Minibinder design against hemoglobin

Target, hemoglobin: MSESVYAAIGGQETIEAVVTDFYQMVCYDHQLNQYFDETDMDSLRDHQIEFLSMVTGGPVDYSGAEMREAHAEFDIIQAEFTLITEYLQRALAQNGVSETNVDKILSTVATFEAAILDQ

Starting binder: GPPLLEEFFSPSELRFREAYRLEFRFLAQYATPEQREKINRILENFDYYSTEELYDLFMEELGKPKDYPPAVIQQVKLNMAIAQAFQ

Predicted starting complex, target first:
Amino acid sequence: MSESVYAAIGGQETIEAVVTDFYQMVCYDHQLNQYFDETDMDSLRDHQIEFLSMVTGGPVDYSGAEMREAHAEFDIIQAEFTLITEYLQRALAQNGVSETNVDKILSTVATFEAAILDQ
Amino acid sequence: GPPLLEEFFSPSELRFREAYRLEFRFLAQYATPEQREKINRILENFDYYSTEELYDLFMEELGKPKDYPPAVIQQVKLNMAIAQAFQ
Repeated sequence: MSESVYAAIGGQETIEAVVTDFYQMVCYDHQLNQYFDETDMDSLRDHQIEFLSMVTGGPVDYSGAEMREAHAEFDIIQAEFTLITEYLQRALAQNGVSETNVDKILSTVATFEAAILDQ
Repeated sequence: GPPLLEEFFSPSELRFREAYRLEFRFLAQYATPEQREKINRILENFDYYSTEELYDLFMEELGKPKDYPPAVIQQVKLNMAIAQAFQ
């Protein structure tokens, strides 16, 4: 069967569920929630849905989003990035994304994270 | 026409380049006026940049986290790592 990852995981419905669960976990985390309190969560969610749809082979919409005002001045440390990626892993797994696709995503995140540390 | 056109890239490289376009557009929504003008020039000339040049420009923006909300910076970092997985 030769289909996109987007179709194989269940398309838009699955991606929306993953993104919803991800931000629910992030916003309930006392270490992370301060970074999201002043950010337009609808904008973050909508962008993430569009991004995951594009990268998995689904449809994309390049129409511009409205200007968002943001006032956060916090620096996020590396440990918080790891925590964010762990929440992505949980969201993918609990919405039925296969271990193969989860492992593919997370192995690349670890490699990219190492490249960032070389800054 | 421009020397680096999308028609010269493999489907996977085109998808990876589109990840940069989406993330630059997202960063622009939260950028200061000065950074937004810079990003808009990058987007206006997007097809003239090699994929390697897009990486360098993007990593330069990631090195300026105080210009963007931390939630936005973490999201774009995560997204480019995800995009690399599908390259």

Nothing here is measured: all structures and changes in binding are model predictions.

1. Predicted status of F26Y, Q29N and Q75Y: lower affinity than the parent, the starting binder, which stays. In helix 4, Tyr75 reaches the target's Phe22 and Ile84 and still hydrogen-bonds to Gln48, but no longer to Tyr23. In helix 1, Tyr26 trades target Leu44 for Met67, and Asn29 loses a backbone hydrogen bond to target Arg68. The lost polar contacts may outweigh the added packing.

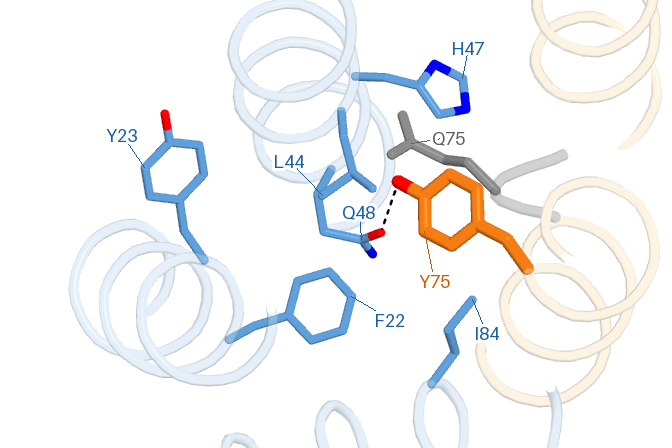
Q75Y among target Phe22, Tyr23, Gln48 and Ile84, with the old side chain gray, the new one orange and target residues blue. Throughout, dashed lines are the polar contacts of just the one model drawn; the text follows the consensus of the predictions, so the two can differ.

2. Computed for Q74L with F86M: tighter binding. In helix 4, Leu74 keeps the target's Ile76 and exchanges Phe81 and Ile84 for Tyr35. Met86 touches the same target residues as the phenylalanine did: Val5, Val55, Thr56 and Ile105. Leucine may suit its nonpolar surroundings better than an amide, and flexible methionine may fit more easily than a ring, but neither is tested alone. Both carry forward.

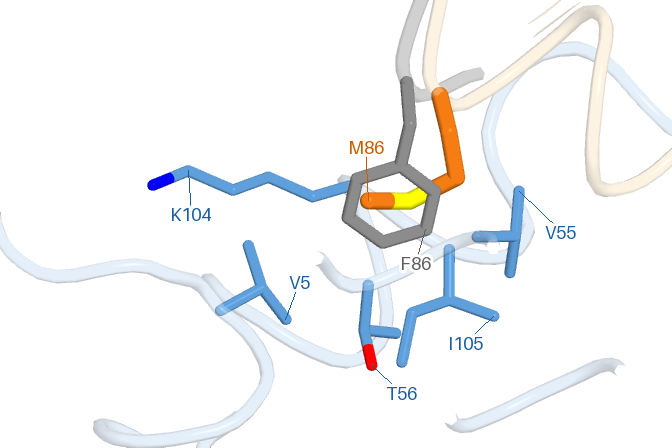
F86M beside target Val5, Val55, Thr56 and Ile105.

3. E18R with E23L likely disfavors complex formation. These helix 1 glutamates hydrogen-bond to the target, Glu18 to Tyr62 and Glu23 to His47. Arg18 and Leu23 keep only packing, against target Met54 and Phe51 respectively. The missing hydrogen bonds are a plausible cost, and the parent stays.

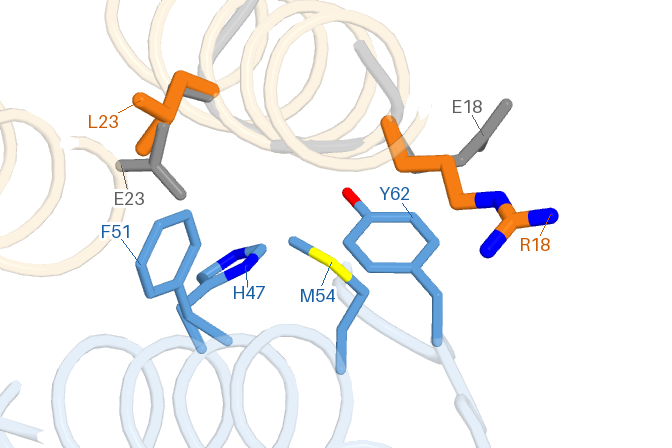
E23L and E18R near target His47, Phe51, Met54 and Tyr62.

4. The Y30F variant is predicted to bind much like the parent. Without its hydroxyl, this helix 1 residue cannot hydrogen-bond to the target's Ser43, and it also leaves Arg68, making only glancing contacts. The tyrosine's interactions seem to add little, though Tyr30 is kept.

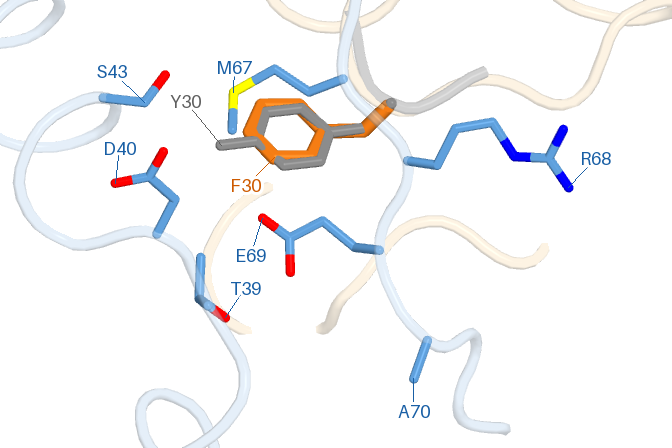
Y30F near target Ser43, Arg68 and Glu69.

5. In silico, the affinity of the R21K, R25N and I73T variant is on par with the parent's. In helix 1, Asn25 loses the arginine's hydrogen bond to the backbone of target Tyr62, while Lys21 settles against that tyrosine, perhaps compensating. In helix 4, Thr73 touches target Ile76 as the isoleucine did. None is adopted.

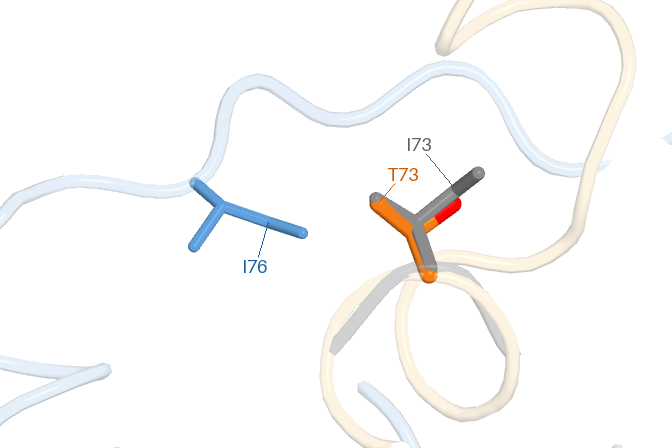
I73T next to target Ile76.

6. The computed verdict on Q29E, M59W and L78H is essentially unchanged binding. Glu29 adds a salt bridge to the target's Arg68, and Trp59 in helix 3 keeps the methionine's partners. In helix 4, His78 trades target Phe22 and Leu88 for Phe81, Ile84 and a hydrogen bond to Thr85. The binder's Gln75 loses hydrogen bonds, so gains and losses may cancel. The parent stays.

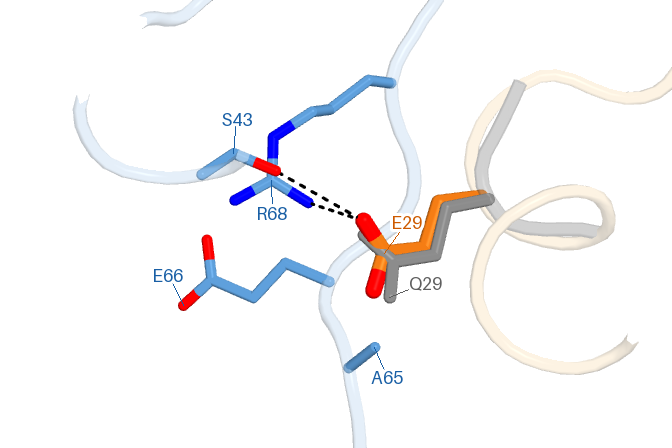
Q29E near target Ala65, Glu66 and Arg68.

7. Predicted status of R25E with L78I: diminished affinity, so neither is kept. Glu25 has no stable contact where the arginine held the target's Tyr62. Ile78 shifts from target Phe22 and Leu88 to Phe81 and Ile84. Candidate 6 tolerates a similar shift, so the cost may lie in isoleucine's branching near the backbone or in the charge reversal at 25.

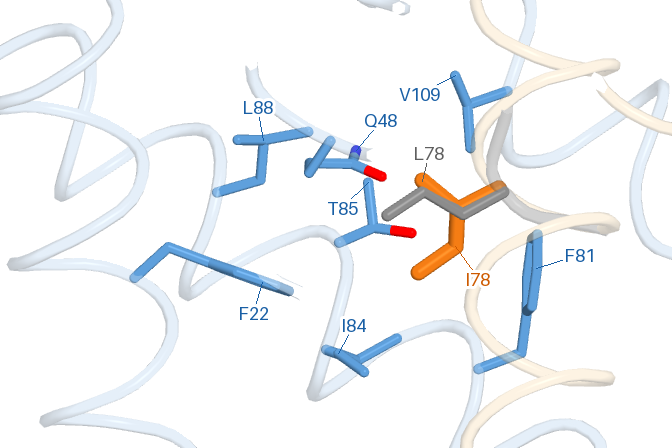
L78I among target Phe22, Phe81, Ile84 and Leu88.

8. Computed for E18D: about the same binding. The shorter aspartate still rests on the target's Met54 but no longer hydrogen-bonds to Tyr62. That bond appears dispensable, at least with the negative charge retained, so its loss alone is unlikely to explain candidate 3. Glu18 stays.

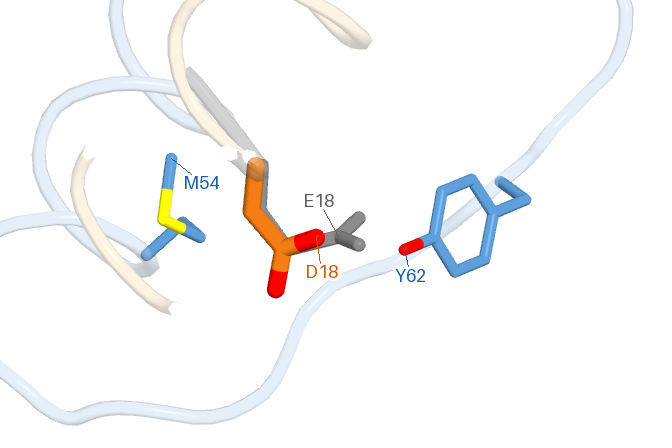
E18D beside target Met54 and Tyr62.

9. R21M likely leaves complex formation unaffected. The arginine only grazes the target's Tyr62, whereas methionine lies against it. Extra nonpolar contact at this edge of the interface seems to be worth little, and the mutation is dropped.

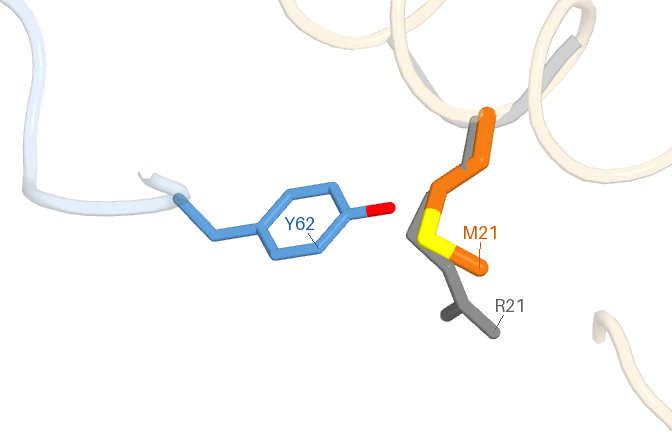
R21M next to target Tyr62.

10. The I82F variant is predicted to be a much weaker binder than the parent. Ile82, in helix 4, fits among the target's Phe51, Leu52 and Leu88. Phenylalanine keeps Leu52 but otherwise moves to Val55, Leu92 and Ile105, and distant contacts disappear too. The ring is probably too bulky for this pocket and disturbs how the binder sits. Ile82 stays.

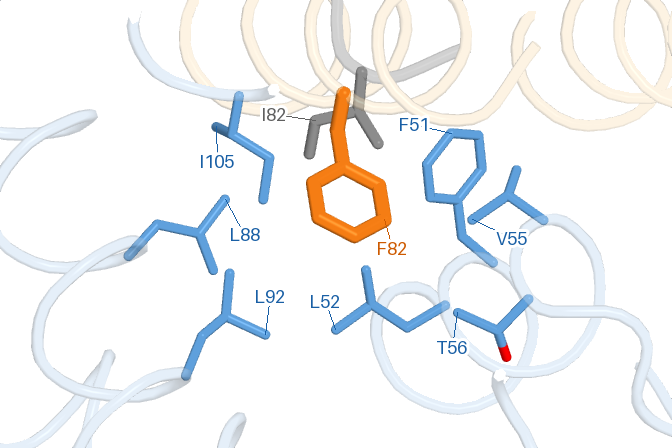
I82F among target Phe51, Leu52, Val55, Leu88, Leu92 and Ile105.

11. In silico, the affinity of the R15V, E18V and V72M variant falls far below the parent's. In helix 1, Val15 loses the arginine's contact with target Val55, Val18 cannot hydrogen-bond to target Tyr62, and the binder's Leu22 leaves target Phe51 and Tyr62. Met72 in helix 4 finds no lasting partner. Short, branched valines may loosen this stretch of helix 1. All three are discarded.

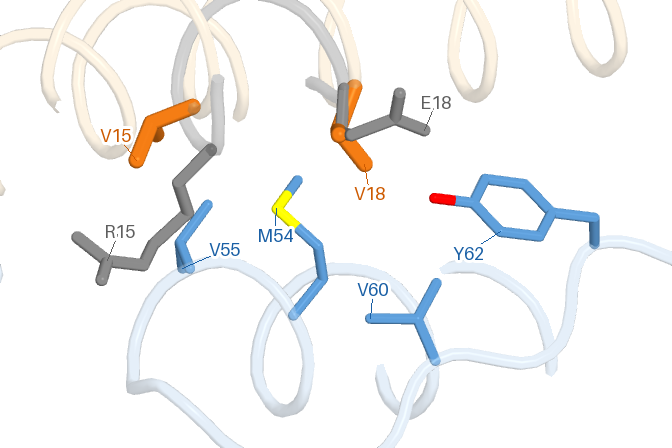
E18V and R15V near target Met54, Val55 and Tyr62.

12. The computed verdict on F26K, R36M and P70W is greatly reduced binding, and the parent stays. In the parent, Phe26 lies against the target's Leu44 and His47, Arg36 in helix 2 against Met67, and Pro70 in helix 4 against Tyr35, Ala72 and Phe74. The candidate has no reliable modelled position on the target, so its contacts cannot explain the result. Burying a charge at 26 or crowding at 70 are possible causes.

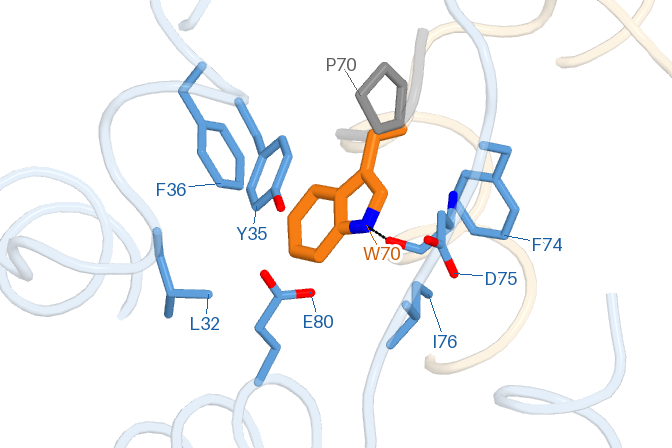
P70W with target Tyr35, Phe36, Phe74 and Ile76.

13. Predicted status of L22M, K66G and Q75G: affinity roughly retained. Met22 keeps the leucine's partners and adds target Glu50, while loop position 66 remains marginal. Gly75 gives up the glutamine's hydrogen bonds to target Tyr23, Gln48 and the Leu44 backbone. Unless the other mutations compensate, those bonds contribute little, perhaps because burying an amide has its own cost. None carries forward.

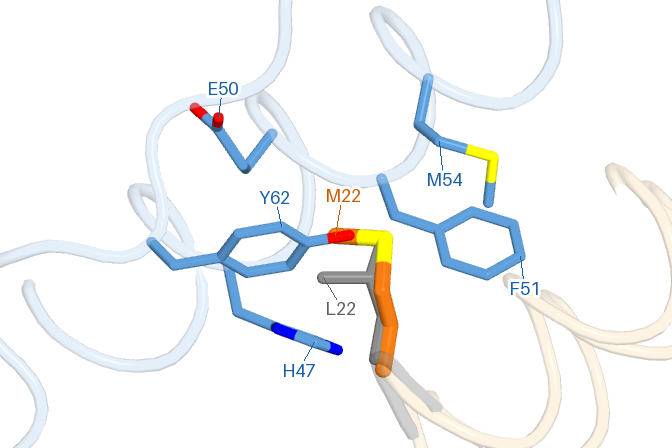
L22M near target Glu50, Phe51, Met54 and Tyr62.

14. Computed for P69K with L78V: much weaker binding. In the loop before helix 4, Lys69 leaves the target's Ala70 for Thr39 and the Glu38 backbone. Val78 trades target Phe22 and Leu88 for Phe81 and Ile84. Losing proline may slacken the loop, and valine may underfill its site, but the effects cannot be separated. The parent stays.

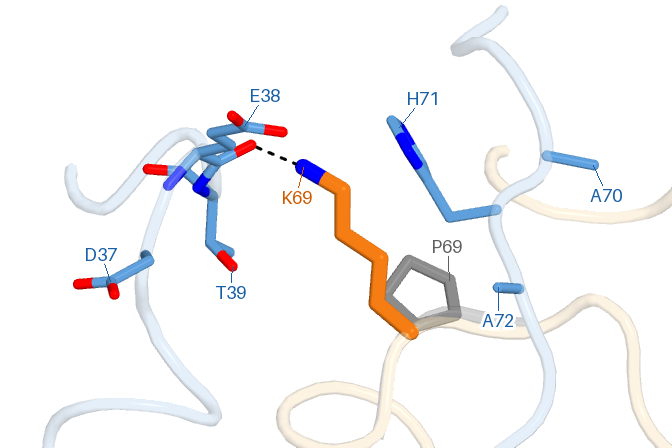
P69K near target Glu38, Thr39 and Ala70.

15. Y30H likely favors complex formation and enters the parent. His30 keeps the hydrogen bond to the target's Ser43, adds one to Glu69 and a backbone one to His71, and packs against Met67 and Glu69. Since phenylalanine makes no predicted difference here, the gain probably comes from a compact ring whose nitrogens can donate and accept hydrogen bonds.

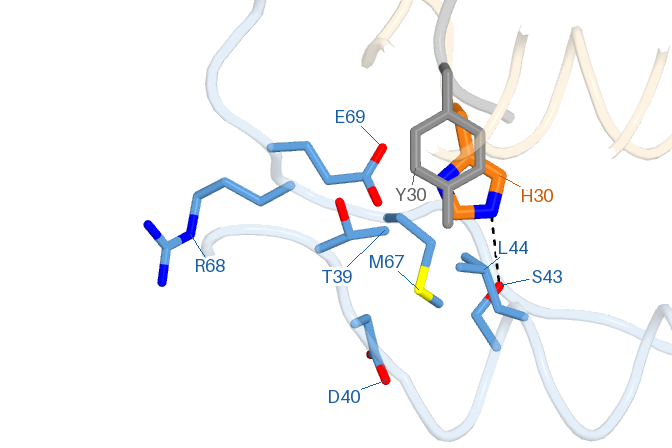
Y30H beside target Ser43, Met67 and Glu69.

16. The E18A and A19I variant is predicted to bind more weakly than the parent, which stays. Ala18 loses the target's Tyr62 and only brushes Met54. Ile19 meets target Met54 instead of Phe51, and the binder's Arg15 and Glu23 also lose packing. Less reach at 18 and more bulk at 19 may unseat helix 1.

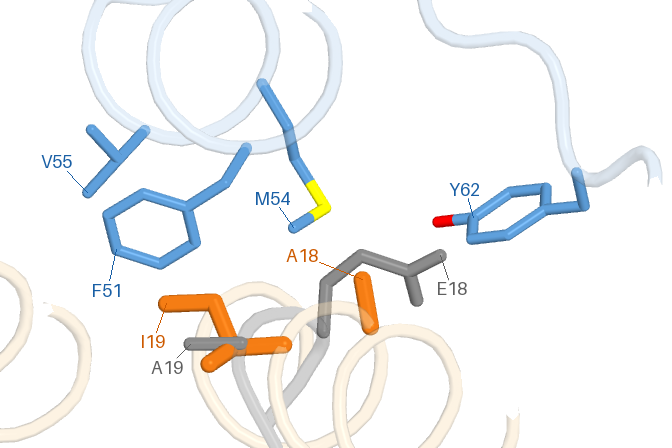
A19I and E18A near target Phe51, Met54 and Tyr62.

17. In silico, the affinity of the R25Y and P69N variant declines sharply from the parent's. Tyr25 leaves the target's Tyr62 for Ala65. Asn69 hydrogen-bonds to target Thr39 but loses the proline's packing on Glu69 and His71. As in candidate 14, a new hydrogen bond accompanies a large predicted loss, suggesting that proline's rigidity matters, though it is never replaced alone. Neither is kept.

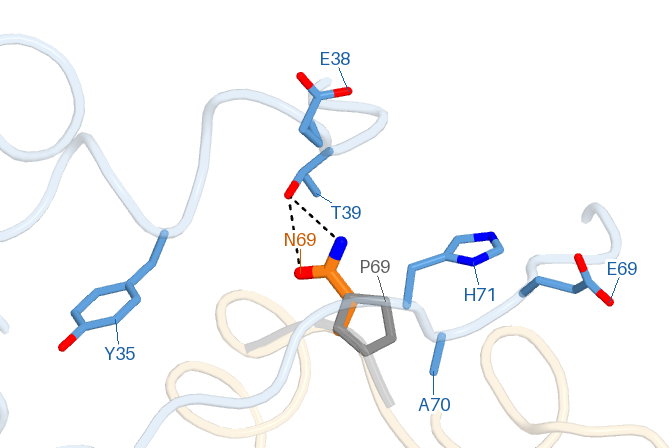
P69N near target Thr39, Glu69 and His71.

18. The computed verdict on P65K, Q75I and L78F is improved binding, and all three carry forward. Ile75 replaces the glutamine's hydrogen bonds with packing on the target's Phe22, Tyr23 and Leu44. Where the leucine touches only target Phe22, Phe78 meets Met67, Phe81, Ile84, Thr85 and Leu88. Loop position 65 has no stable contact before or after. The binder shifts, with its Tyr55 hydrogen-bonding to the target's Glu73 backbone and its Glu18 and Leu22 leaving target Tyr62. Fuller hydrophobic packing is a plausible cause, though no mutation is isolated.

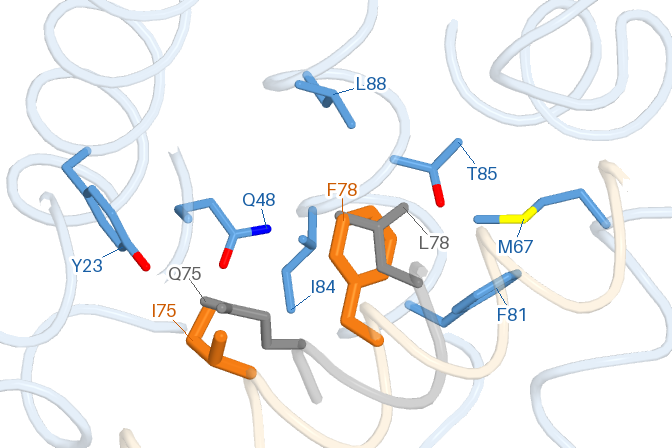
L78F and Q75I among target Tyr23, Met67, Phe81, Ile84 and Leu88.

Candidate 18 is the best design overall, predicted to bind far better than the start. It carries Y30H, P65K, Q74L, Q75I, L78F and F86M, and its interface is modelled with confidence.

Final binder: GPPLLEEFFSPSELRFREAYRLEFRFLAQHATPEQREKINRILENFDYYSTEELYDLFMEELGKKKDYPPAVILIVKFNMAIAQAMQ

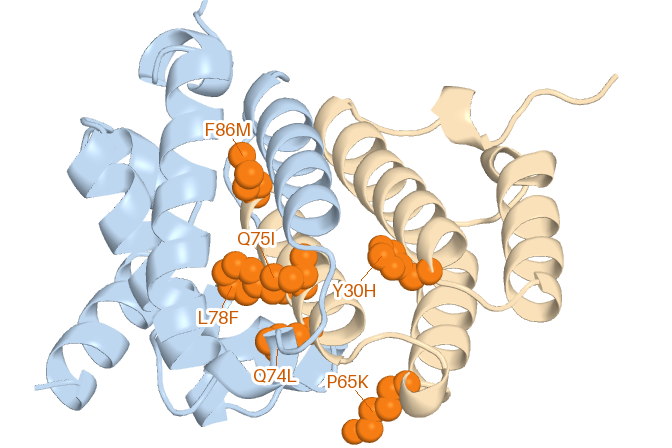
The final complex, with the target pale blue, the binder pale orange and side chains that differ from the start as orange spheres.

Against this target, the predictions favor a largely hydrophobic face on binder helix 4: leucine at 74 by the target's Tyr35 and Phe36, isoleucine at 75 by Phe22 and Leu44, phenylalanine at 78 by Phe81 and Leu88, and methionine at 86 by Val55 and Ile105. These arrive in groups, so their individual worth is uncertain. Binder position 82, against target Phe51, does better with isoleucine than with bulky phenylalanine.

On helix 1, the predictions favor histidine at 30, hydrogen-bonded to target Ser43. They also support keeping Arg15 by target Val55, an acid at 18, a small residue at 19, Glu23 bonded to target His47, and Phe26 against target Leu44. Apart from I82F, the changes to avoid are known only from combinations: replacing the binder's Pro69 or Pro70, valine or isoleucine at 78, glutamate or tyrosine at 25, and lysine at 26.